The target is a phosphoribosyltransferase domain-containing protein.

Its sequence is: MRFPDRTQAGRELAGPLEEMRRRQELPDPLVLALPRGGLPVAVEVARALHAPLDVLVARKIGLPGRPEYGVGAIAGEDPPVFDPTALEMLGLTEDRLAPTVAHERTELHRREDLYRGGRPAPRTAGRTVVVVDDGLATGVTARAALRHIRRQEPAQLVLAVPVGAPQAVSALASEADTVVCPHQPAVFEAVGLWYENFPQITDEEVVAALRTTAAG

The starting minibinder is: SDADIRYVLIEDDRGRIVFVVARGDDTVIVTPEEIRDGLLADDQAALARAAIAEYRRRHGISDDD

Backbone model:
């Protein structure tokens, strides 16, 4: 089974969330998208829940020399999240990764400024926060995001993704109050394999999605 | 021996699962695609296949699927 695109995946994801809303399990909801790929999914979720939408920027921490391979993630001003087994096996320490973390923190702030365009970060305390992405491979980015939001003391923290590796979903169960993931294929190799059309989402598309939802 | 093989999953910047596989001091970073496409030297391929087999065993994934 493959979704046609992120918009359709978001519409399907919205079904279980609407049911939770109907049962009064999502009071005062706020939808936070993990950019960039989470935005088209989150637009559909926010629309279905009649909830405000904003972004939650998280950045992977890449291997020195091999930046495409992520060994950790950051969100906000939080300490980085690493997999200690991955660091050990790769001969890395947090001290050696500190310059990479600092670089990614600068890029994180730049993206927050770009996407918010002067708007303040949304208030999360006491609300039901629904964190949305287009899928979960290892869950490293979601873990950093969820820990960051948990520290802001929401009344409830939900992670919602259309598709995810069963191991990642299981590992994140301790990081959120609820994980909603309707599609958990046993053989999971990449998020993009579960989409027929999976284009790279641009910064302009993220900004446009936020403006459209706020107007609406 | 194969009993000494360790692995951990990381992901790339496109959300693709990547295996970090080690036996003793030997470490390799591989994707399932690289293994399937025969892009690895024979010793790396054997190590990577062993790691994937162990991953499948731990998660109840059949080799026939």
């Amino acid at each position: 089974m493959r979704f046609p695109d992120r918009t359709q995946a978001g519409r399907e994801l919205a079904g279980p969330l609407e049911e939770m809303r109907r049962r009064q399990e999502l009071p005062d909801p706020l939808v936070l998208a993990l950019p960039r790929g989470g935005l088209p999914v989150a637009v559909e979720v926010a629309r279905a829940l009649h909830a405000p939408l904003d972004v939650l920027v998280a950045r992977k921490i890449g291997l020195p020399g091999r930046p495409e391979y992520g060994v950790g993630a950051i969100a906000g001003e939080d300490p980085p999240v690493f997999d200690p087994t991955a660091l050990e096996m790769l001969g890395l320490t947090e001290d050696r990764l500190a310059p990479t973390v600092a670089h990614e923190r600068t890029e994180l702030h730049r993206r927050e400024d770009l996407y918010r365009g002067g708007r303040p970060a949304p208030r999360t305390a006491g609300r039901t926060v629904v964190v949305v992405d287009d899928g979960l491979a290892t869950g490293v980015t979601a873990r950093a995001a969820l820990r960051h939001i948990r520290r802001q003391e929401p009344a409830q923290l939900v992670l919602a993704v259309p598709v995810g590796a069963p191991q990642a979903v299981s590992a994140l169960a301790s990081e959120a109050d609820t994980v909603v993931c309707p599609h958990q294929p046993a053989v999971f190799e990449a998020v993009g394999l579960w989409y027929e059309n999976f284009p790279q989402i641009t910064d302009e598309e993220v900004v446009a999605a936020l403006r459209t939802t706020a107007a609406g | 021996s194969d009993a000494d093989i360790r692995y951990v999953l990381i992901e790339d910047d496109r959300g693709r699962i990547v295996f970090v596989v080690a036996r003793g001091d030997d470490t390799v970073i591989v994707t399932p695609e690289e293994i399937r496409d025969g892009l690895l030297a024979d010793d790396q391929a054997a190590l990577a296949r062993a790691a994937i087999a162990e991953y499948r065993r731990r998660h109840g994934i059949s080799d026939d699927d």

Nothing here comes from a lab measurement; every structure and every outcome is a computed prediction.

We begin with three edits to the binder: Gly15Asn, Ala46Ser and Asp63Pro. Gly15, on the second strand, makes a backbone hydrogen bond with the target's Val191, while the other two have no steady contact. Predicted binding is about unchanged, so the starting design remains the current lead. Asn15 keeps the hydrogen bond and also rests against Val191, which brings no evident gain in this combination.

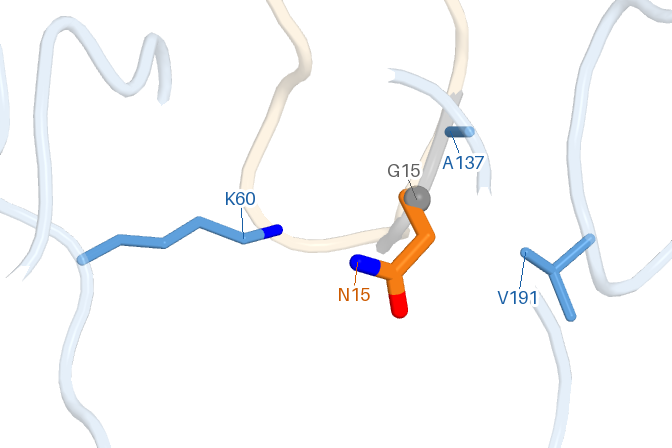
Gly15Asn near the target's Lys60, Ala137 and Val191, with the old side chain gray, the new one orange and the target's residues blue. These views use one predicted model apiece and draw its polar contacts as dashes; only those that persist from model to model count as bonds in the text.

Next is Pro32Tyr, in the binder's first helix, where the proline lies against the target's Glu189. The edit is predicted to make a better binder, and this variant becomes the current lead. Tyr32 has the same partner, so no new contact explains the gain. Perhaps the broad ring covers the glutamate's side chain more fully.

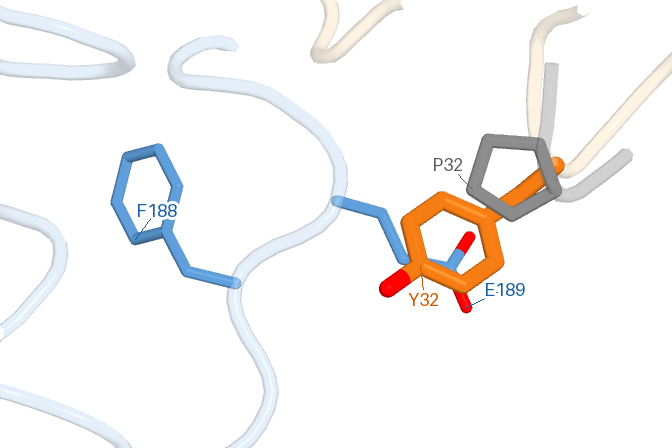
Pro32Tyr beside the target's Phe188 and Glu189.

Now take Val20Leu, on the second strand. The valine sits against Met89 and Leu90, a hydrophobic patch on a target helix. Under this edit, predicted affinity moves downward, and the valine stays. Leu20 additionally reaches the target's Ala86, but the binder's Val8 loses the target's Thr85, and its Ile29 loses Leu90. In these surroundings, the longer side chain may gain its contact at its neighbors' expense.

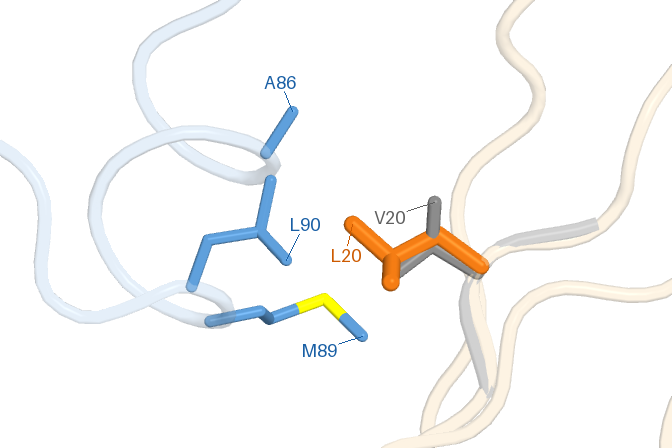
Val20Leu with the target's Ala86, Met89 and Leu90.

The next variant combines Ile10Arg, Asp12Ser and Val18Thr. Ile10, on the first strand, only grazes the target's Tyr69, Gly70, Ala86 and Thr138. Asp12 hydrogen-bonds through the backbone with the target's Lys60, and both it and Val18 lean on Tyr69. Together the edits seem to diminish predicted affinity sharply, and they are dropped. No reliable bound arrangement emerges, so we have no new contacts to read. Replacing two hydrophobic side chains near Tyr69 with charged or polar ones is a plausible cause, though we cannot single out an edit.

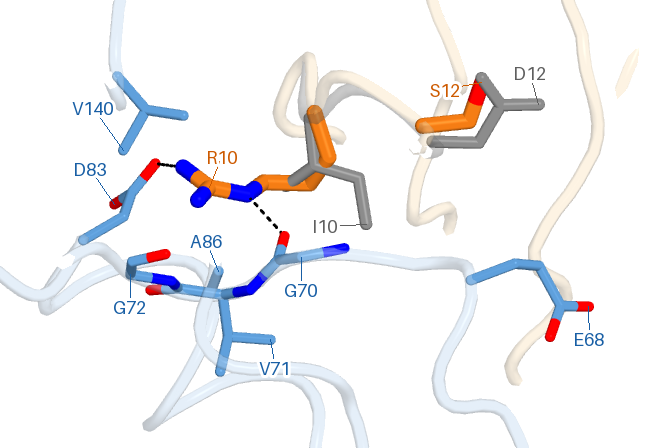
Ile10Arg and Asp12Ser, with target residues including Glu68, Gly70, Ala86 and Val140.

Consider Gly15Asp, Arg16Gly and Ile29Phe. Gly15 has its backbone bond to the target's Val191, Arg16 touches the target's Ala190, and Ile29, on the third strand, touches its Tyr69 and Leu90. Modelled binding comes out much the same, and the current lead stands. Asp15 forms a salt bridge with the target's Lys60 but sits near the like charge of its Asp134. Phe29 extends to the target's Leu63 and Arg66, while Gly16 nearly lets go of Ala190 and the binder's Val20 loses Met89. Gains and losses may simply cancel.

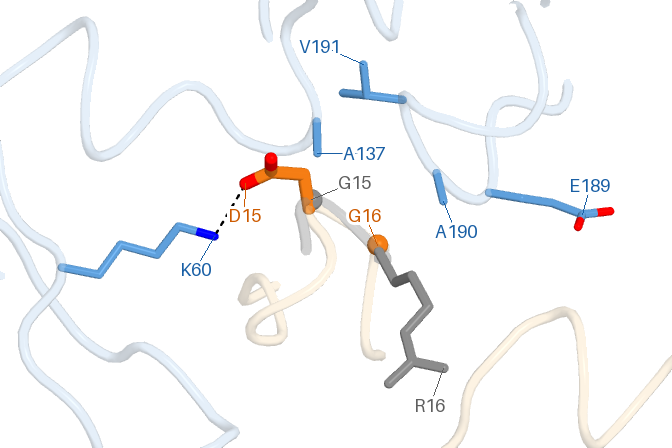
Gly15Asp and Arg16Gly near the target's Lys60, Ala137, Glu189, Ala190 and Val191.

Then come Ile29Leu, Glu34Asp and Tyr55Phe. Ile29 touches the target's Tyr69 and Leu90, and Glu34 just brushes Tyr69. Tyr55, in the second helix, lies against the target's Gln167 and hydrogen-bonds to it. Relative to the current lead, this is predicted to be a better binder, and all three edits are carried forward. Yet Leu29 keeps only Tyr69, Asp34 has no steady contact, and Phe55 touches Gln167 without the hydrogen bond. The contacts do not explain the gain, although that bond appears dispensable.

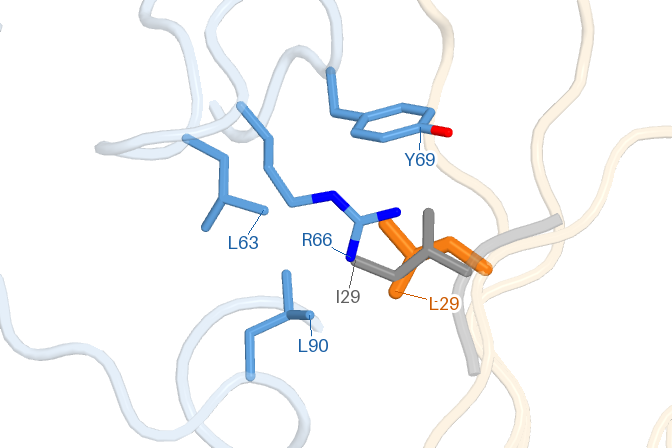
Ile29Leu with the target's Leu63, Arg66, Tyr69 and Leu90.

We turn to Arg6Tyr, Leu29Asn and Phe55Ala. Arg6, on the first strand, forms a salt bridge with the target's Glu88 and lies along its Met89. Leu29 meets the target's Tyr69, and Phe55 its Gln167. Under these edits, computed affinity falls steeply, and none is kept. Tyr6 loses the salt bridge and hardly reaches Met89, Ala55 has no steady partner, and Asn29 offers Tyr69 a polar amide in place of a hydrocarbon. The loss probably reflects weakening at several separate sites, in shares we cannot tell.

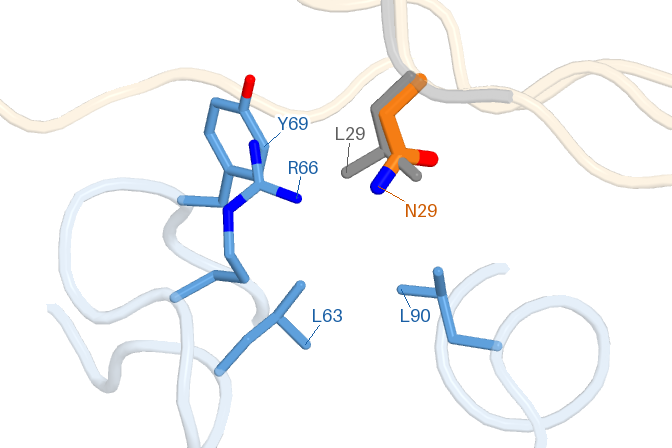
Leu29Asn with the target's Leu63, Arg66, Tyr69 and Leu90.

Asp13Asn lies in the loop between the binder's first two strands. The aspartate touches the target's Glu68 and shares a backbone hydrogen bond with it. The edit seems to leave predicted affinity intact, and we stay with the current lead. Asn13 makes the same contacts. You might expect removing a negative charge beside a glutamate to help, but this contact probably depends mostly on the backbone.

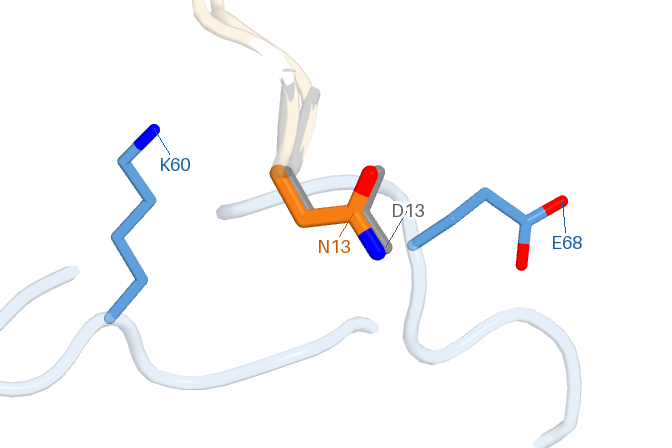
Asp13Asn near the target's Lys60 and Glu68.

The following variant carries Asp13Tyr, Val18Ile and Asp65Leu. Asp13 pairs with the target's Glu68, Val18 touches its Tyr69, and Asp65, at the binder's tail, skims its Ala186. Binding is predicted to be essentially unchanged, and the edits are set aside. Tyr13 and Ile18 keep the old partners, Leu65 has no steady one, and the binder's Asp12 picks up Tyr69. There appears to be room for larger side chains at 13 and 18, with little reward.

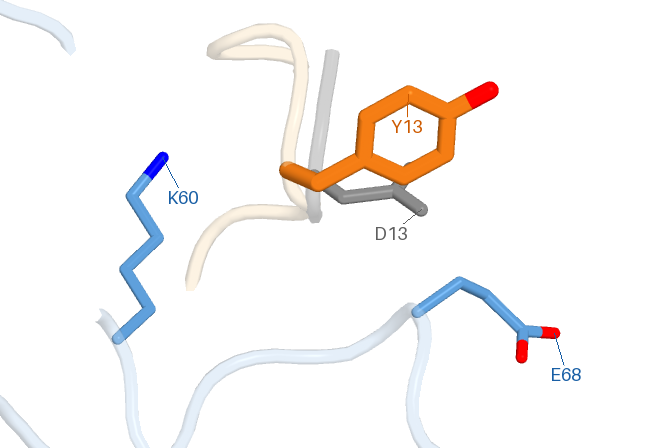
Asp13Tyr near the target's Lys60 and Glu68.

Now we have Ile10Val, Ile17Met and Val20Ile. Ile10 makes glancing contacts, including one with the target's Tyr69, and Val20 sits on its Met89 and Leu90. Ile17, on the second strand, fits against the target's Ala137, Phe188 and Glu189, with a backbone hydrogen bond to Glu189. The prediction is a poorer binder than the current lead, which stays. Met17 keeps the bond but loses Ala137, Ile20 loses Met89, and Val10 no longer reaches Tyr69. The binder's Glu11 also slips off the target's Val140. All three edits are hydrophobic swaps, which suggests that shape matters along these strands.

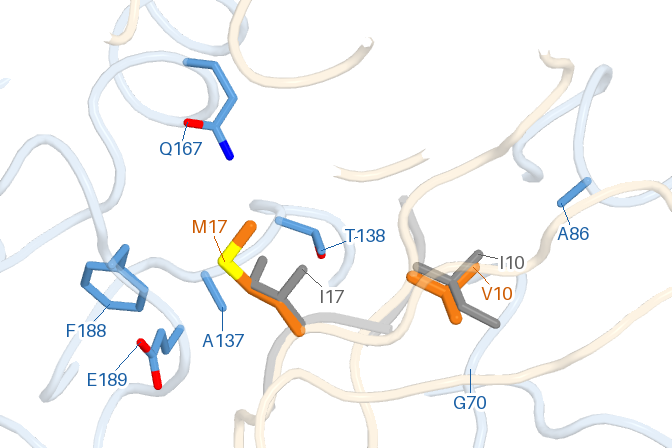
Ile17Met and Ile10Val, with target residues including Gly70, Ala137, Thr138, Phe188 and Glu189.

Arg56Tyr is in the binder's second helix, where the arginine makes only faint contact with the target's Val187. Under this edit, predicted affinity hardly moves, and the arginine is retained. Tyr56 settles against Val187, as does the binder's Tyr32, but its Ile17 loses the target's Phe188. It looks like one hydrophobic contact traded for another.

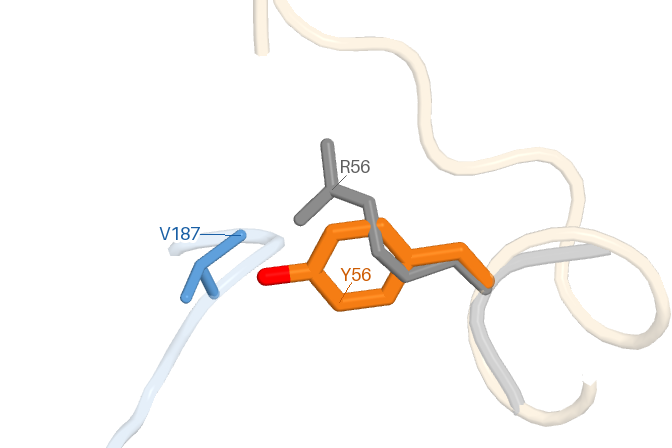
Arg56Tyr beside the target's Val187.

Glu33Gln changes a residue in the first helix that has no steady contact with the target. It seems to leave modelled affinity where it was, and is not adopted. Gln33 finds no steady partner either, so the charge here probably matters little to the interface.

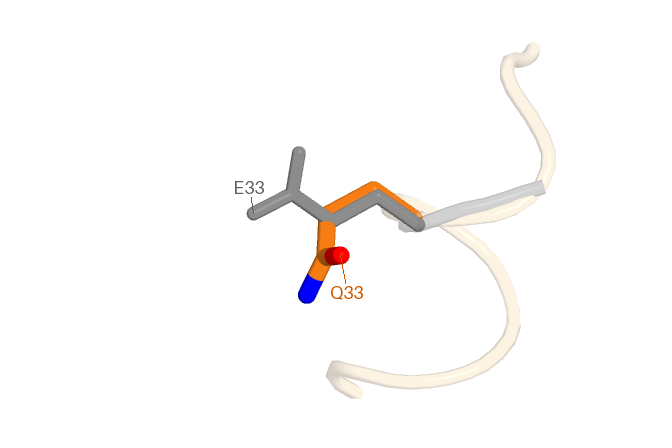
Glu33Gln, with no target residue close enough to be drawn.

Next are Arg6His, Glu11Arg and Asp13Glu. Arg6 bridges to the target's Glu88, and Asp13 pairs with its Glu68. Glu11, on the first strand, forms a salt bridge with the target's Lys60, hydrogen-bonds to its Thr138 and the backbone of its Gly70, and nestles against its Ala137 and Val140. Predicted binding is greatly reduced, and the variant is discarded. The binder can no longer be placed on the target with any certainty. The likeliest cause is the charge reversal at 11, which would put an arginine beside a lysine in a site suited to a carboxylate. But Arg6 is gone too, so this remains an inference.

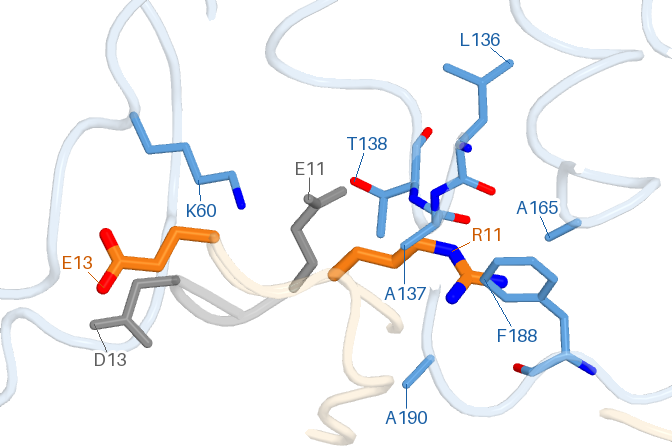
Glu11Arg and Asp13Glu laid onto the earlier design's pose, with target residues including Lys60, Ala137 and Thr138.

Take Tyr7Thr, Asp12Gln and Ile61Gln together. Tyr7 grazes the target's Met89, Asp12 has its backbone bond with the target's Lys60, and Ile61, near the binder's tail, lightly touches the target's Ala186 and Val187. This is computed to be a poorer binder, so the current lead holds. Gln12 adds contact with the target's Tyr69, and Gln61 hydrogen-bonds to its Gln167 and the backbone of Ala186. The binder's Arg14 also reaches the target's Phe198, while Ile17 loses Phe188. That same loss was tolerated with Arg56Tyr, so the contacts give no clear explanation. New hydrogen bonds may simply fail to repay the cost of shedding water.

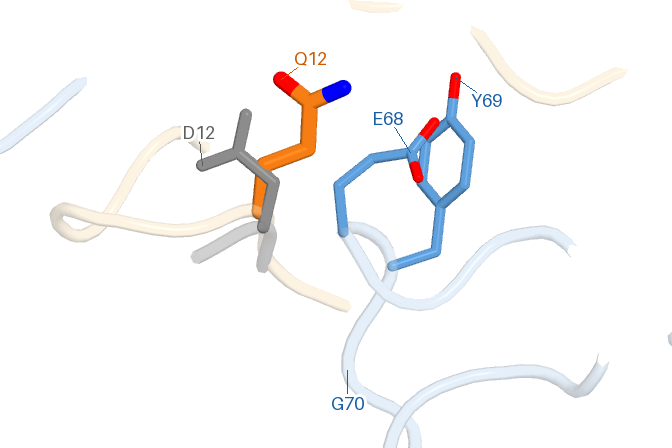
Asp12Gln near the target's Glu68, Tyr69 and Gly70.

With Asp13Leu, we return to the loop residue paired with the target's Glu68. Predicted affinity stays about level, and the aspartate remains. Leu13 keeps the backbone bond and also touches the target's Lys60. Acidic, amide, aromatic and aliphatic side chains have all been tolerated here, which again points to the backbone as the useful part.

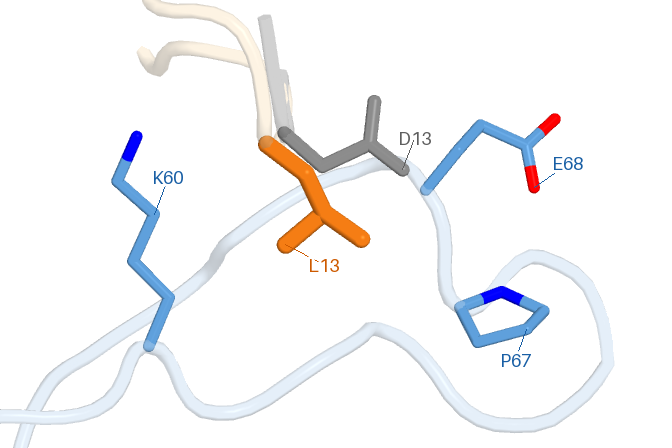
Asp13Leu with the target's Lys60, Pro67 and Glu68.

Now combine Gly15Asn, Val20Leu and Val30Ala. Gly15 bonds to the backbone of the target's Val191, Val20 rests on its Met89 and Leu90, and Val30, on the third strand, has no steady contact. The edits seem to enhance predicted affinity, and this variant becomes the current lead. Asn15 adds contact with Val191, Leu20 reaches the target's Ala86, and Ala30 stays clear of the interface.

Recall that Val20Leu alone was unfavorable earlier, when it cost neighboring contacts. This time those losses do not appear, and position 29 is already a leucine that does not touch Leu90. The changed surroundings may accommodate Leu20 better, although no single edit can be credited.

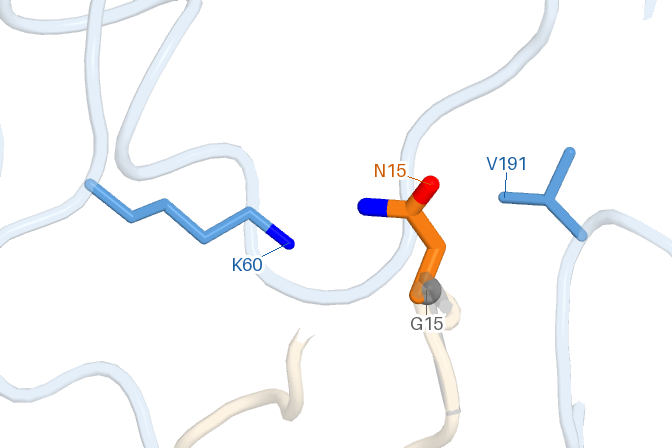
Gly15Asn near the target's Lys60 and Val191.

Ala22Ile sits further along the second strand, where the alanine scarcely reaches the target's Met89. Binding is predicted to be about the same, and the edit is not kept. Ile22 makes firmer contact with Met89, but the binder's Leu20 loses it, so the two may be competing for the same surface.

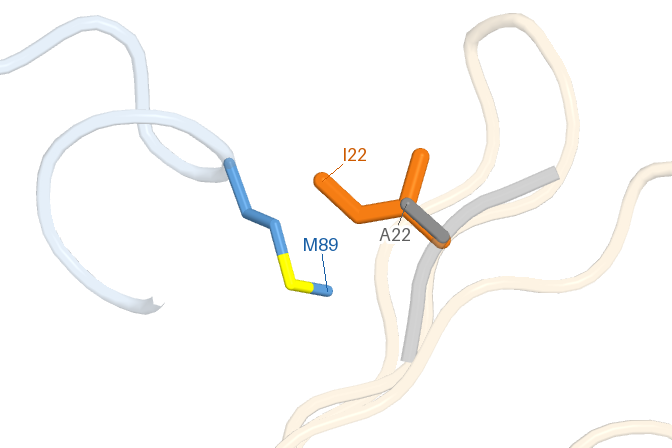
Ala22Ile beside the target's Met89.

The best design overall carries Gly15Asn, Val20Leu, Ile29Leu, Val30Ala, Pro32Tyr, Glu34Asp and Tyr55Phe. It is predicted to bind far better than the start, and its interface is modelled with confidence.

Its sequence is: SDADIRYVLIEDDRNRIVFLVARGDDTVLATYEDIRDGLLADDQAALARAAIAEFRRRHGISDDD

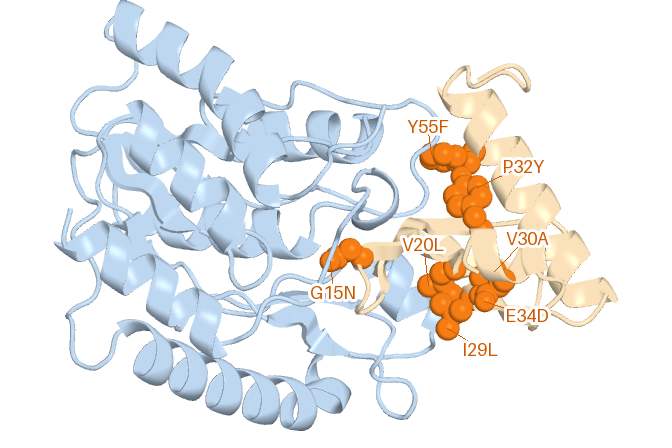
The final complex, with the target pale blue, the binder pale orange and the side chains that differ from the start as orange spheres.

So what does this target want? The predictions favor a binder whose first two strands and connecting loop make backbone hydrogen bonds to the target's Lys60, Glu68, Gly70, Glu189 and Val191. They favor keeping the binder's Glu11 against the target's Lys60 and Thr138, and its Arg6 against Glu88, though neither was edited alone. The best design also keeps its Arg36 paired with the target's Glu189.

Around those polar contacts, the predictions favor well-fitted hydrophobic side chains. The binder's Val8 and Leu20 cover the target helix at Ala86 and Met89, with leucine favored only in combination with other edits. Its Val18 and Leu29 meet the target's Tyr69, and its Ile17 meets Ala137 and Phe188. Aromatic rings suit binder positions 32 and 55, facing the target's Glu189 and Gln167, and Tyr32 is the one gain shown by a single edit. Binder positions 13 and 33 look permissive.

The predictions argue against combinations that reverse the charge at 11, remove Arg6 and the ring at 55, or put polar side chains in place of the hydrophobic ones near the target's Tyr69. They also give little reason to add bulk that wins one contact by displacing another.